# Editing a minibinder against ribosomal protein uS15

The target was bacterial small ribosomal subunit protein uS15.

Target sequence: MAKKNKKAAAIKKFQSHEKDTGSSEVQVAVLSEKINTLSKHLQEHKKDVDSRMGLLKMISSRRSLLTYLERRNPERYKKLIGSLGLRK

Starting binder: MSEEKIRKLIEILLVPVKEEGDVKSKEDVRAVIEDIIDELKDFPVAEELQEILEEGLDELAERIWEKIKKQ

Predicted structure:
């Protein structure tokens, strides 16, 4: 955010910029696809250290979005984790 | 575990710990990290990361808690 570099604590820049209620589910779904793709890449390129750190980063980001969604709307959270096959 | 690696892990893990929202102690930080380690078990390719996080868990939790406390 242009205002005083306060964005450092917020992981959800799309949500603070965009008030659209579906943004968290989309971001989780996109991250889930990226996580799966990177996992497949790592099966074939096991020495790619940068990709391993990237995997942790994406898993952590997805957790943050899910934690936010659970607090804001538990029903949407339950539907999302069910539809994506995620377990807590 | 090297200092450089610890600092990178702190930067990555700080975000989900802050988002948890009700962190009042080092033990709360540890619990968040343990949840992430648990989630990594779904990805066998991340076994090395799991081992690193488990080995450094106390230090990571302490240093992340120190950063949160100073806010």
């Amino acid at each position: 955010m242009a205002k005083k570099n306060k964005k450092a604590a917020a992981i959800k820049k799309f949500q603070s910029h965009e008030k659209d209620t579906g943004s968290s589910e989309v971001q989780v779904a996109v991250l889930s696809e990226k996580i799966n793709t990177l996992s497949k890449h790592l099966q074939e390129h096991k020495k790619d250290v940068d990709s391993r750190m990237g995997l942790l980063k994406m898993i952590s980001s997805r957790r943050s979005l899910l934690t936010y969604l659970e607090r804001r709307n538990p029903e949407r959270y339950k539907k999302l984790i069910g539809s994506l096959g995620l377990r807590k | 575990m090297s200092e450089e690696k610890i600092r990178k892990l702190i930067e990555i893990l700080l975000v989900p710990v802050k988002e948890e929202g009700d962190v009042k102690s080092k033990e709360d930080v540890r619990a968040v990290i343990e949840d992430i380690i648990d989630e990594l078990k779904d990805f066998p390719v991340a076994e090395e990361l799991q081992e690193i996080l488990e080995e450094g868990l106390d230090e990571l939790a302490e240093r992340i808690w120190e950063k949160i406390k100073k806010q």

All structures and outcomes described here were predicted by a model, and none was measured experimentally.

1. E39L/L40E/L49F was predicted to impair binding severely relative to the starting design, which remained the incumbent. Binder Glu39 had formed a salt bridge with target Arg62, Leu49 had rested against target Arg52 and Leu56, and Leu40 had grazed target Leu56 and Ile59. The variant could not be placed reliably on the target. A carboxylate near those hydrophobic residues was a plausible cause, though L40E was not tested alone.

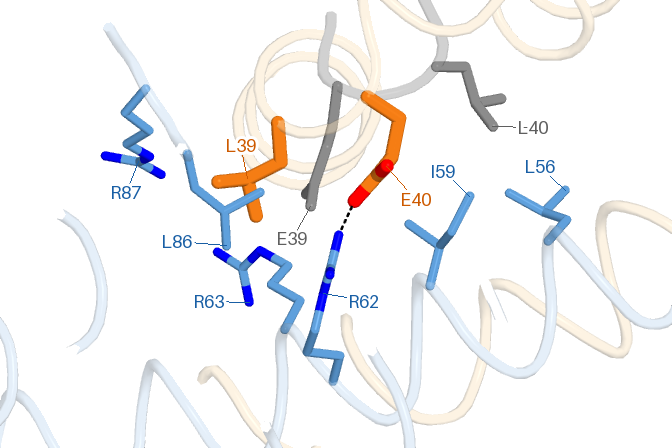
E39L/L40E near target Leu56, Ile59 and Arg62, with old side chains in gray, new ones in orange and target residues in blue. In every panel, a dashed line is a polar contact in that particular model; the text counts only contacts that most of the models share.

2. V45G was predicted to be strongly beneficial and became the incumbent. In the binder's loop, Val45 had pressed against target Ser39, Leu42 and Gln43, which glycine only brushed. Binder Pro44 now met target Gln43, and binder Glu19 and Asp42 gained salt bridges to target Arg71 and Arg87, respectively. Removing a branched side chain probably relieved crowding or freed the backbone to settle better.

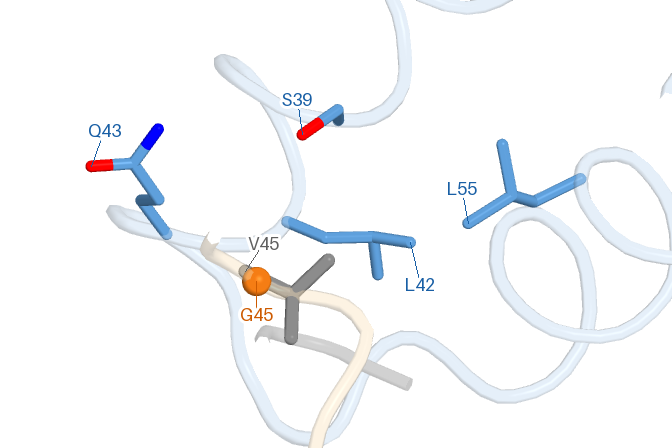
V45G beside target Ser39, Leu42, Gln43 and Leu55.

3. V15L/E19K/D35E/F43W was predicted to be highly deleterious and was discarded. No dependable binding arrangement emerged, so only the old contacts offered clues. E19K put a positive charge where the binder had paired with target Arg71, while F43W enlarged a ring that had sat against target Ile35, Ser39 and Ile59. Either could have contributed.

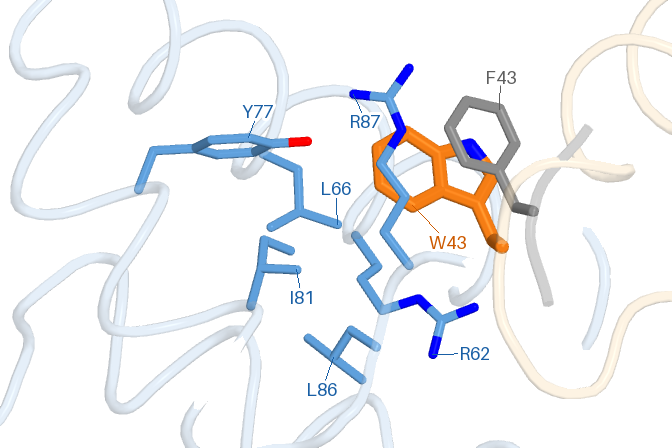
F43W with target Arg62, Leu66 and Tyr77, the old binder overlaid on the new pose.

4. For L9I/E39W/P44N the prediction was neutral, and the incumbent stayed. In helix 2, Trp39 traded the salt bridge to target Arg62 for packing against target Arg63, Leu66 and Lys88. Binder Ile9 reached target Leu56 as well as Met53, and Asn44 still met target Gln43. The added packing may have offset lost polar contacts, including those between binder Glu19 and target Arg71.

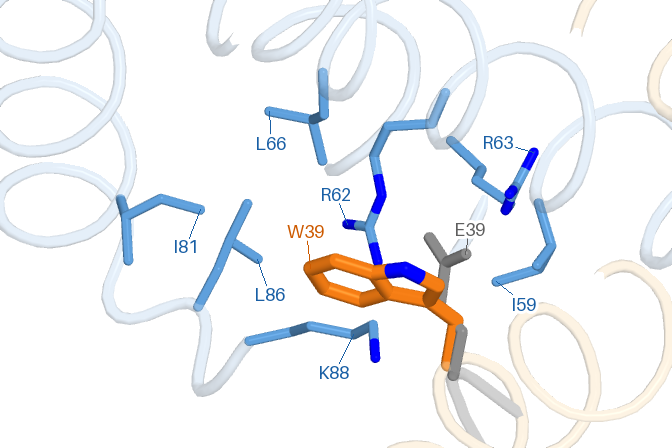
E39W among target Arg62, Arg63, Leu66 and Lys88, the old binder overlaid on the new pose.

5. E20N/E39D/G45V was predicted to impair binding and was not kept. Binder positions 20 and 39 lost their salt bridges to target Arg63 and Arg62. Valine again pressed on target Ser39, Leu42 and Gln43, and binder Glu19 let go of target Arg71. Because G45V undid the lone edit of variant 2, it was the likeliest contributor.

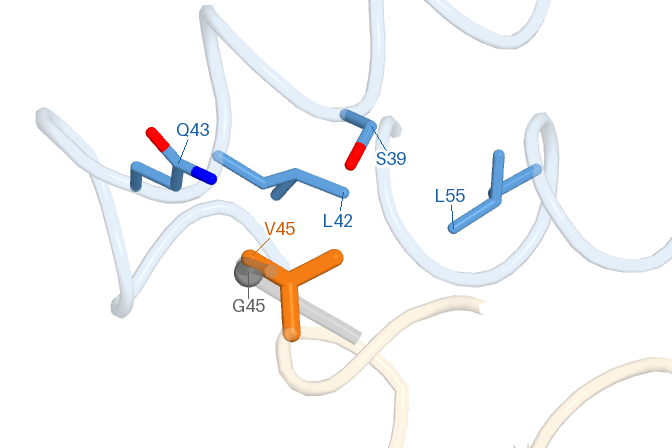
G45V next to target Ser39, Leu42 and Gln43.

6. E39I/D42E/F43K/L53F came out neutral in the prediction, leaving the incumbent in place. Ile39 exchanged a salt bridge for packing against target Ile59, Arg87 and Lys88. Lys43 kept only target Ile35 among the ring's former partners but hydrogen-bonded to target Asn36, a role suited to a long aliphatic chain with a polar tip. Binder Glu42 and Phe53 preserved the contacts with target Arg87 and Leu56.

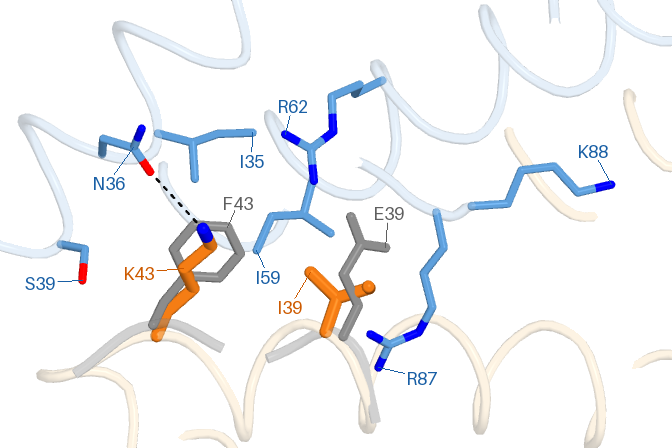
F43K/E39I with target Ile35, Asn36, Ile59 and Arg87.

7. D42E/F43Y/P44G was predicted to be neutral and was not carried forward. Tyr43 retained phenylalanine's packing and added a hydrogen bond to target Arg62, while the Gly44 backbone bonded to target Ser39. Binder position 42, however, lost its salt bridge to target Arg87, which may have cancelled those gains.

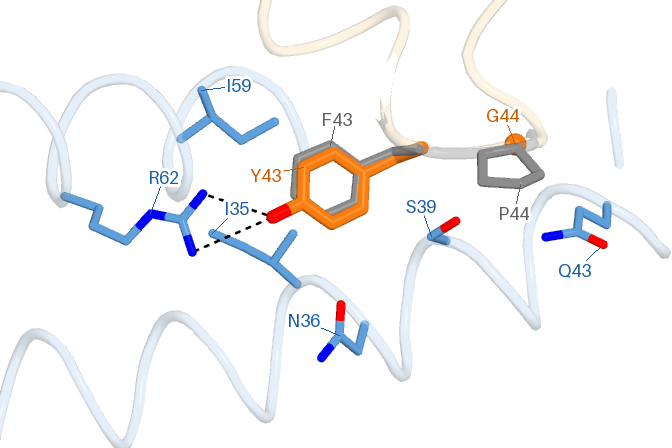
F43Y/P44G near target Ile35, Ser39, Ile59 and Arg62.

8. E19V/F43Y/P44K was predicted to improve binding and became the incumbent. Tyr43 again bonded to target Arg62, Lys44 lay against target Gln43, and the backbone of binder Gly45 gained a hydrogen bond to target Ser39. In helix 1, Val19 gave up the salt bridge to target Arg71 but kept the backbone bond. Replacing the rigid proline may have helped the loop settle, although no edit could be credited individually.

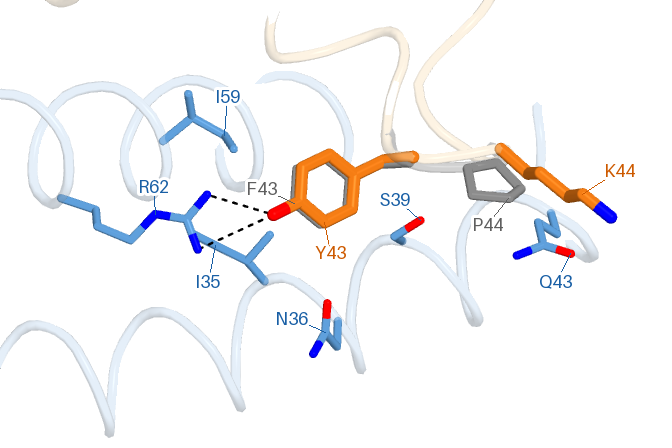
F43Y/P44K beside target Ser39, Gln43, Ile59 and Arg62.

9. V15L/V19A/K44Q/L53P was rejected, being predicted to impair binding greatly. Ala19 preserved valine's contacts, but Gln44 only skimmed the target. In helix 3, Pro53 lost touch with target Leu56, as did binder Leu13 and Leu49. Proline cannot donate a helical backbone hydrogen bond, so it may have distorted this hydrophobic face, where phenylalanine had been tolerated.

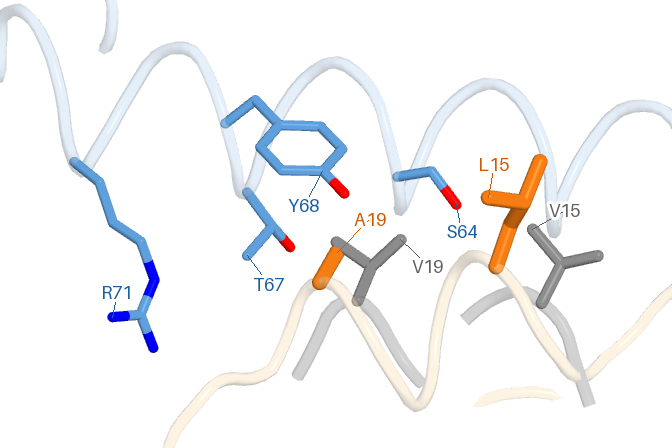
V19A/V15L near target Ser64, Thr67, Tyr68 and Arg71.

10. The predicted effect of V15E/V19E/K44G was neutral, so the incumbent stood. Glu15 hydrogen-bonded to target Ser61, and Glu19 restored the salt bridge to target Arg71. Meanwhile, backbone bonds from binder Glu20 to target Arg71 and from binder Gly45 to target Ser39 disappeared. One set of polar contacts had apparently replaced another of similar worth.

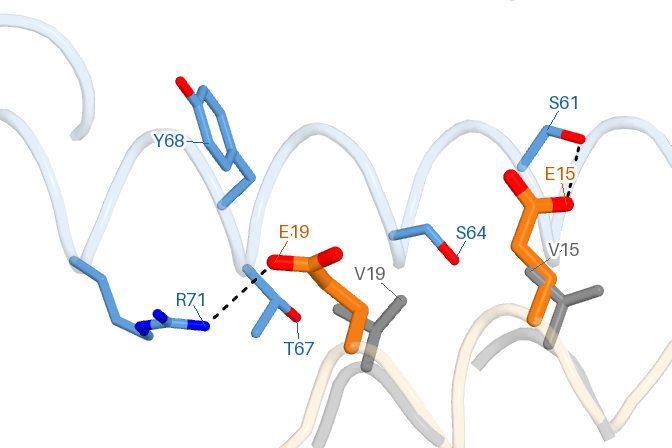
V19E/V15E with target Ser61, Ser64 and Arg71.

11. V15L/V19E/V32Q/L49Q was predicted to be deleterious and was dropped. Glu19 paired with target Arg71 and Gln32 bonded to target Arg63, although binder Glu20 lost its bridge to that arginine. Gln49 still met target Arg52 and Leu56 but no longer Leu55. A polar amide probably suited those leucines poorly, though the other edits may have shared the blame.

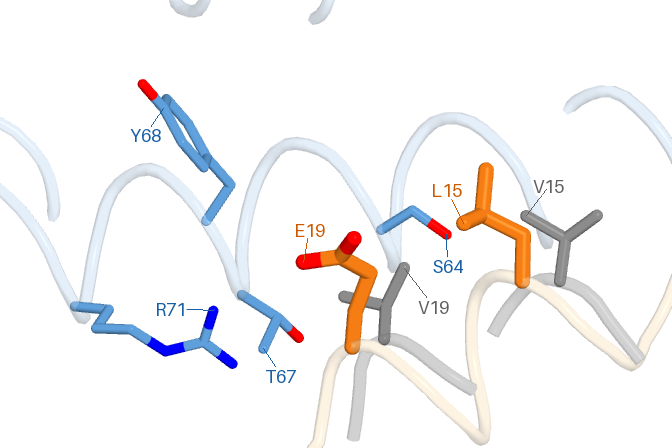
V19E/V15L beside target Ser64, Thr67 and Arg71.

12. With L9N/I10V/V19M/L40H, binding was predicted to be severely impaired, and the incumbent was retained. The variant had no trustworthy placement on the target. Binder Leu9 had covered target Met53, and Leu40 had lain against target Ile59. Making both more polar plausibly weakened the hydrophobic interface or the binder's own core.

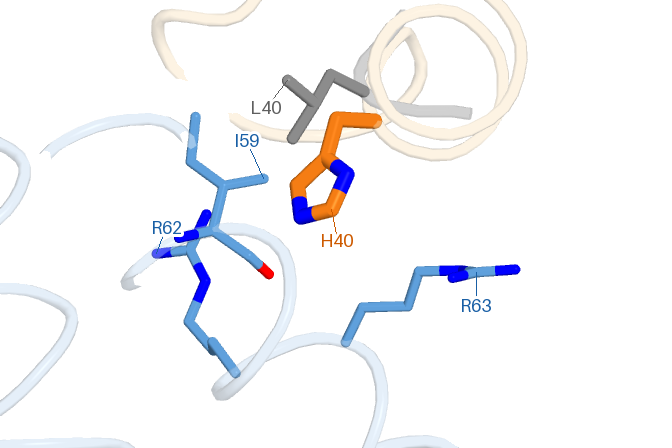
L40H near target Ile59, Arg62 and Arg63, the old binder overlaid on the new pose.

13. L9F/I12N/D38Q/A46V was predicted to be strongly deleterious and was set aside. Binder Ile12 had nestled against target Leu56 and Lys57, whereas Asn12 made no lasting contact. Further along helix 1, binder Leu13, Pro16 and Val19 also lost packing. New contacts from Phe9 to target Lys57 and Val46 to target Leu42 did not compensate. The polar residue at 12, the bulkier ring at 9, or both may have unseated the helix.

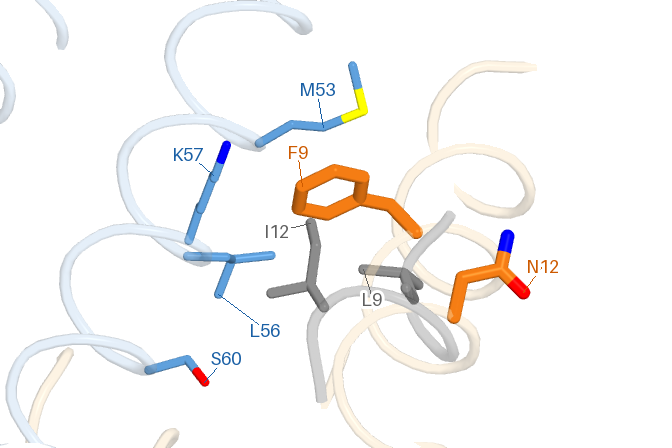
L9F/I12N with target Met53, Leu56, Lys57 and Ser60.

14. E48D on its own was predicted to be neutral and was not adopted. The shorter acid in helix 3 left target Lys46 and formed a salt bridge with target Arg52, while binder Glu39 gained one with target Arg63. Surface ion pairs often add little because water competes for the charges, which could explain the lack of benefit.

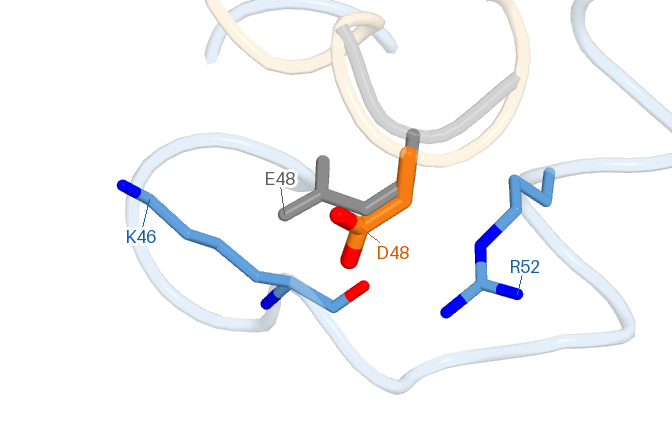
E48D with target Lys46 and Arg52.

15. For K8L/E20W/Y43L the prediction was deleterious, and the incumbent remained. Leu8 contacted target Met53 as lysine had, but Trp20 could not keep the salt bridge to target Arg63. Leu43 reached target Leu55 while losing target Ile59 and the hydrogen bond to Arg62. Leucine may have been too short to span the patch that tyrosine covered.

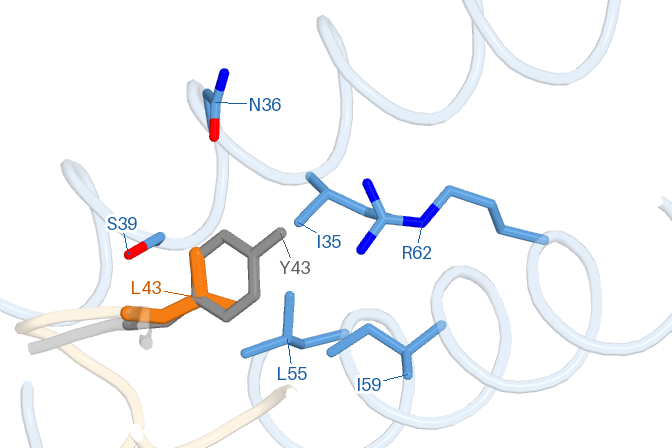
Y43L among target Ile35, Ser39, Leu55, Ile59 and Arg62.

16. E20A/D22N/E39D/E51R was predicted to be beneficial and took over as the incumbent. Asp39 paired with target Arg63 and Arg87 instead of Arg62, and binder Asp35 switched from target Arg63 to Arg87. Ala20 kept the backbone bond to target Arg71, while Asn22 and Arg51 made no persistent target contact. Gathering acids around target Arg87 was a plausible source of the gain. Yet E39D had formed no such bridges in variant 5, so its role seemed to depend on context.

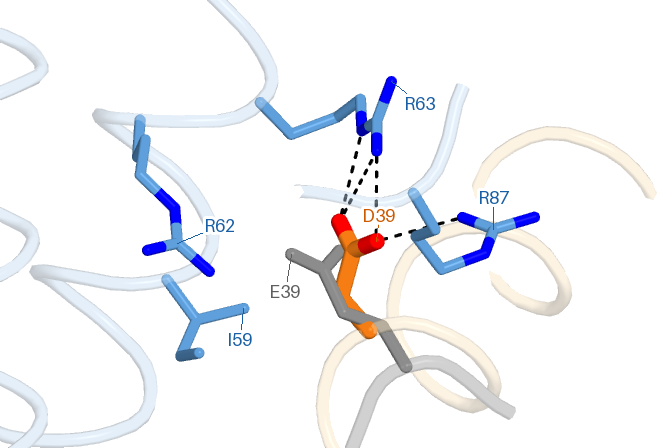
E39D near target Ile59, Arg62, Arg63 and Arg87.

17. K5L/L9I/I68L had a neutral predicted effect and did not displace the incumbent. Leu5 removed a positive charge near target Arg52 and touched target Met53, while Ile9 shifted from that methionine to target Leu56. Binder Leu68 stayed off the interface. The contacts did not explain why relieving the apparent repulsion brought no gain.

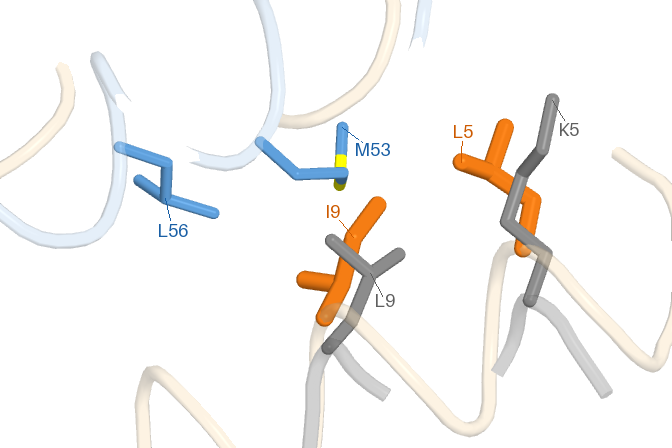
L9I/K5L beside target Met53 and Leu56.

18. P16H/D38E/D39F was predicted to impair binding sharply and was discarded. Glu38 lost the hold that aspartate had on target Arg87, and Phe39 rested on target Ile59 in place of the bridges to target Arg63 and Arg87. His16 still met target Ser60, but binder Val19 parted from target Thr67 and Arg71. Both the broken acidic cluster and the extra bulk in helix 1 could have mattered.

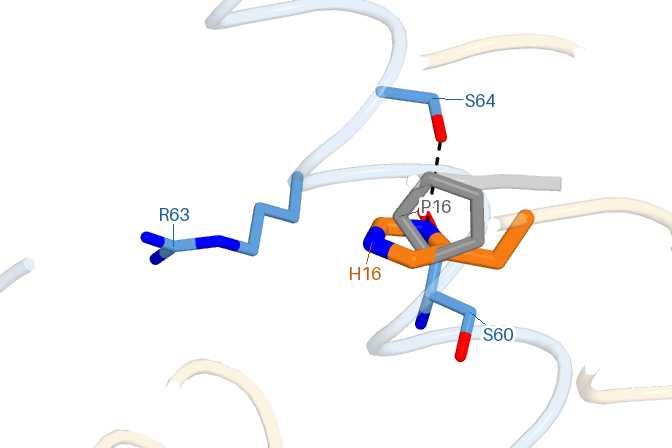
P16H with target Ser60, Arg63 and Ser64.

19. G21Y/I36D/G45T was predicted to be highly deleterious, so the incumbent was kept. Tyr21 leaned on target Arg71, and Asp36 hydrogen-bonded to target Ser60 but lost isoleucine's packing against target Arg63. Thr45 bonded to target Ser39 and pressed on Leu42 and Gln43, much as valine had. Renewed crowding in the loop and the cost of partly burying a charge at 36 were both reasonable suspects.

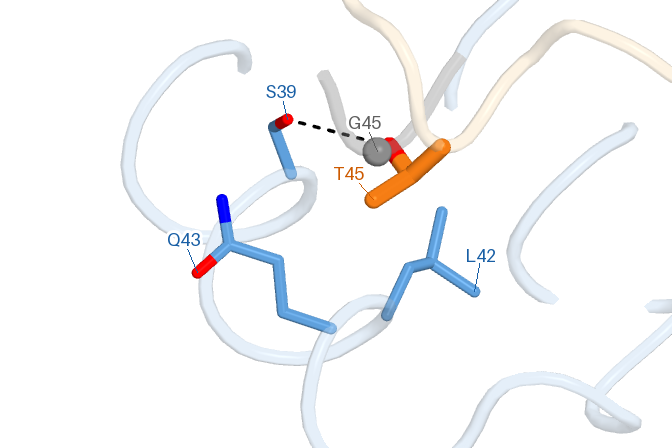
G45T next to target Ser39, Leu42 and Gln43.

The best design overall was variant 16, which carried E19V/E20A/D22N/E39D/F43Y/P44K/V45G/E51R and was predicted to bind far better than the start, with a confidently modelled interface.

Final binder: MSEEKIRKLIEILLVPVKVAGNVKSKEDVRAVIEDIIDDLKDYKGAEELQRILEEGLDELAERIWEKIKKQ

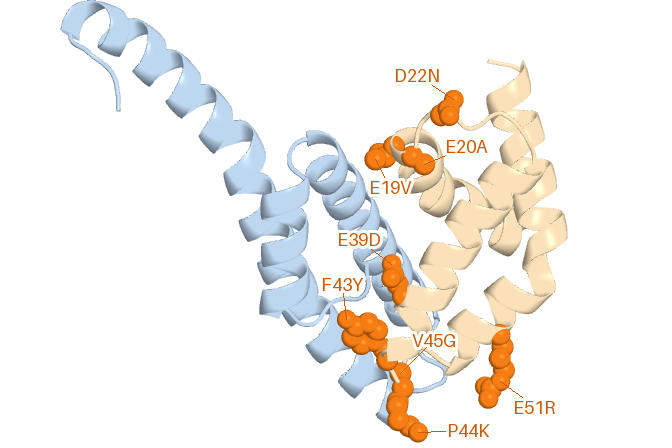
The final complex, with the target in pale blue, the binder in pale orange and side chains that differ from the start as orange spheres.

The predictions favored a binder with a hydrophobic centre: Leu9, Ile12, Leu40 and Leu49 over target Met53, Leu56 and Ile59, flanked by binder Pro16 and Ile36 at target Ser60. In the loop they favored glycine at 45, the only benefit traced to a single edit, and probably a tyrosine at 43 spanning target Ile35 and Ile59 and reaching Arg62. Binder aspartates at 35, 38 and 39 complemented the basic patch at target Arg63 and Arg87. Binder positions 19 and 20 held target Arg71 through backbone bonds, so small side chains sufficed there.

The predictions disfavored branched side chains at binder position 45. On the weaker evidence of combined edits, they also disfavored polar residues at 9, 12, 36, 40 and 49, proline at 53, and breaking up the acidic cluster. An added salt bridge or extra packing was often neutral, while the largest predicted gain came from taking a side chain away.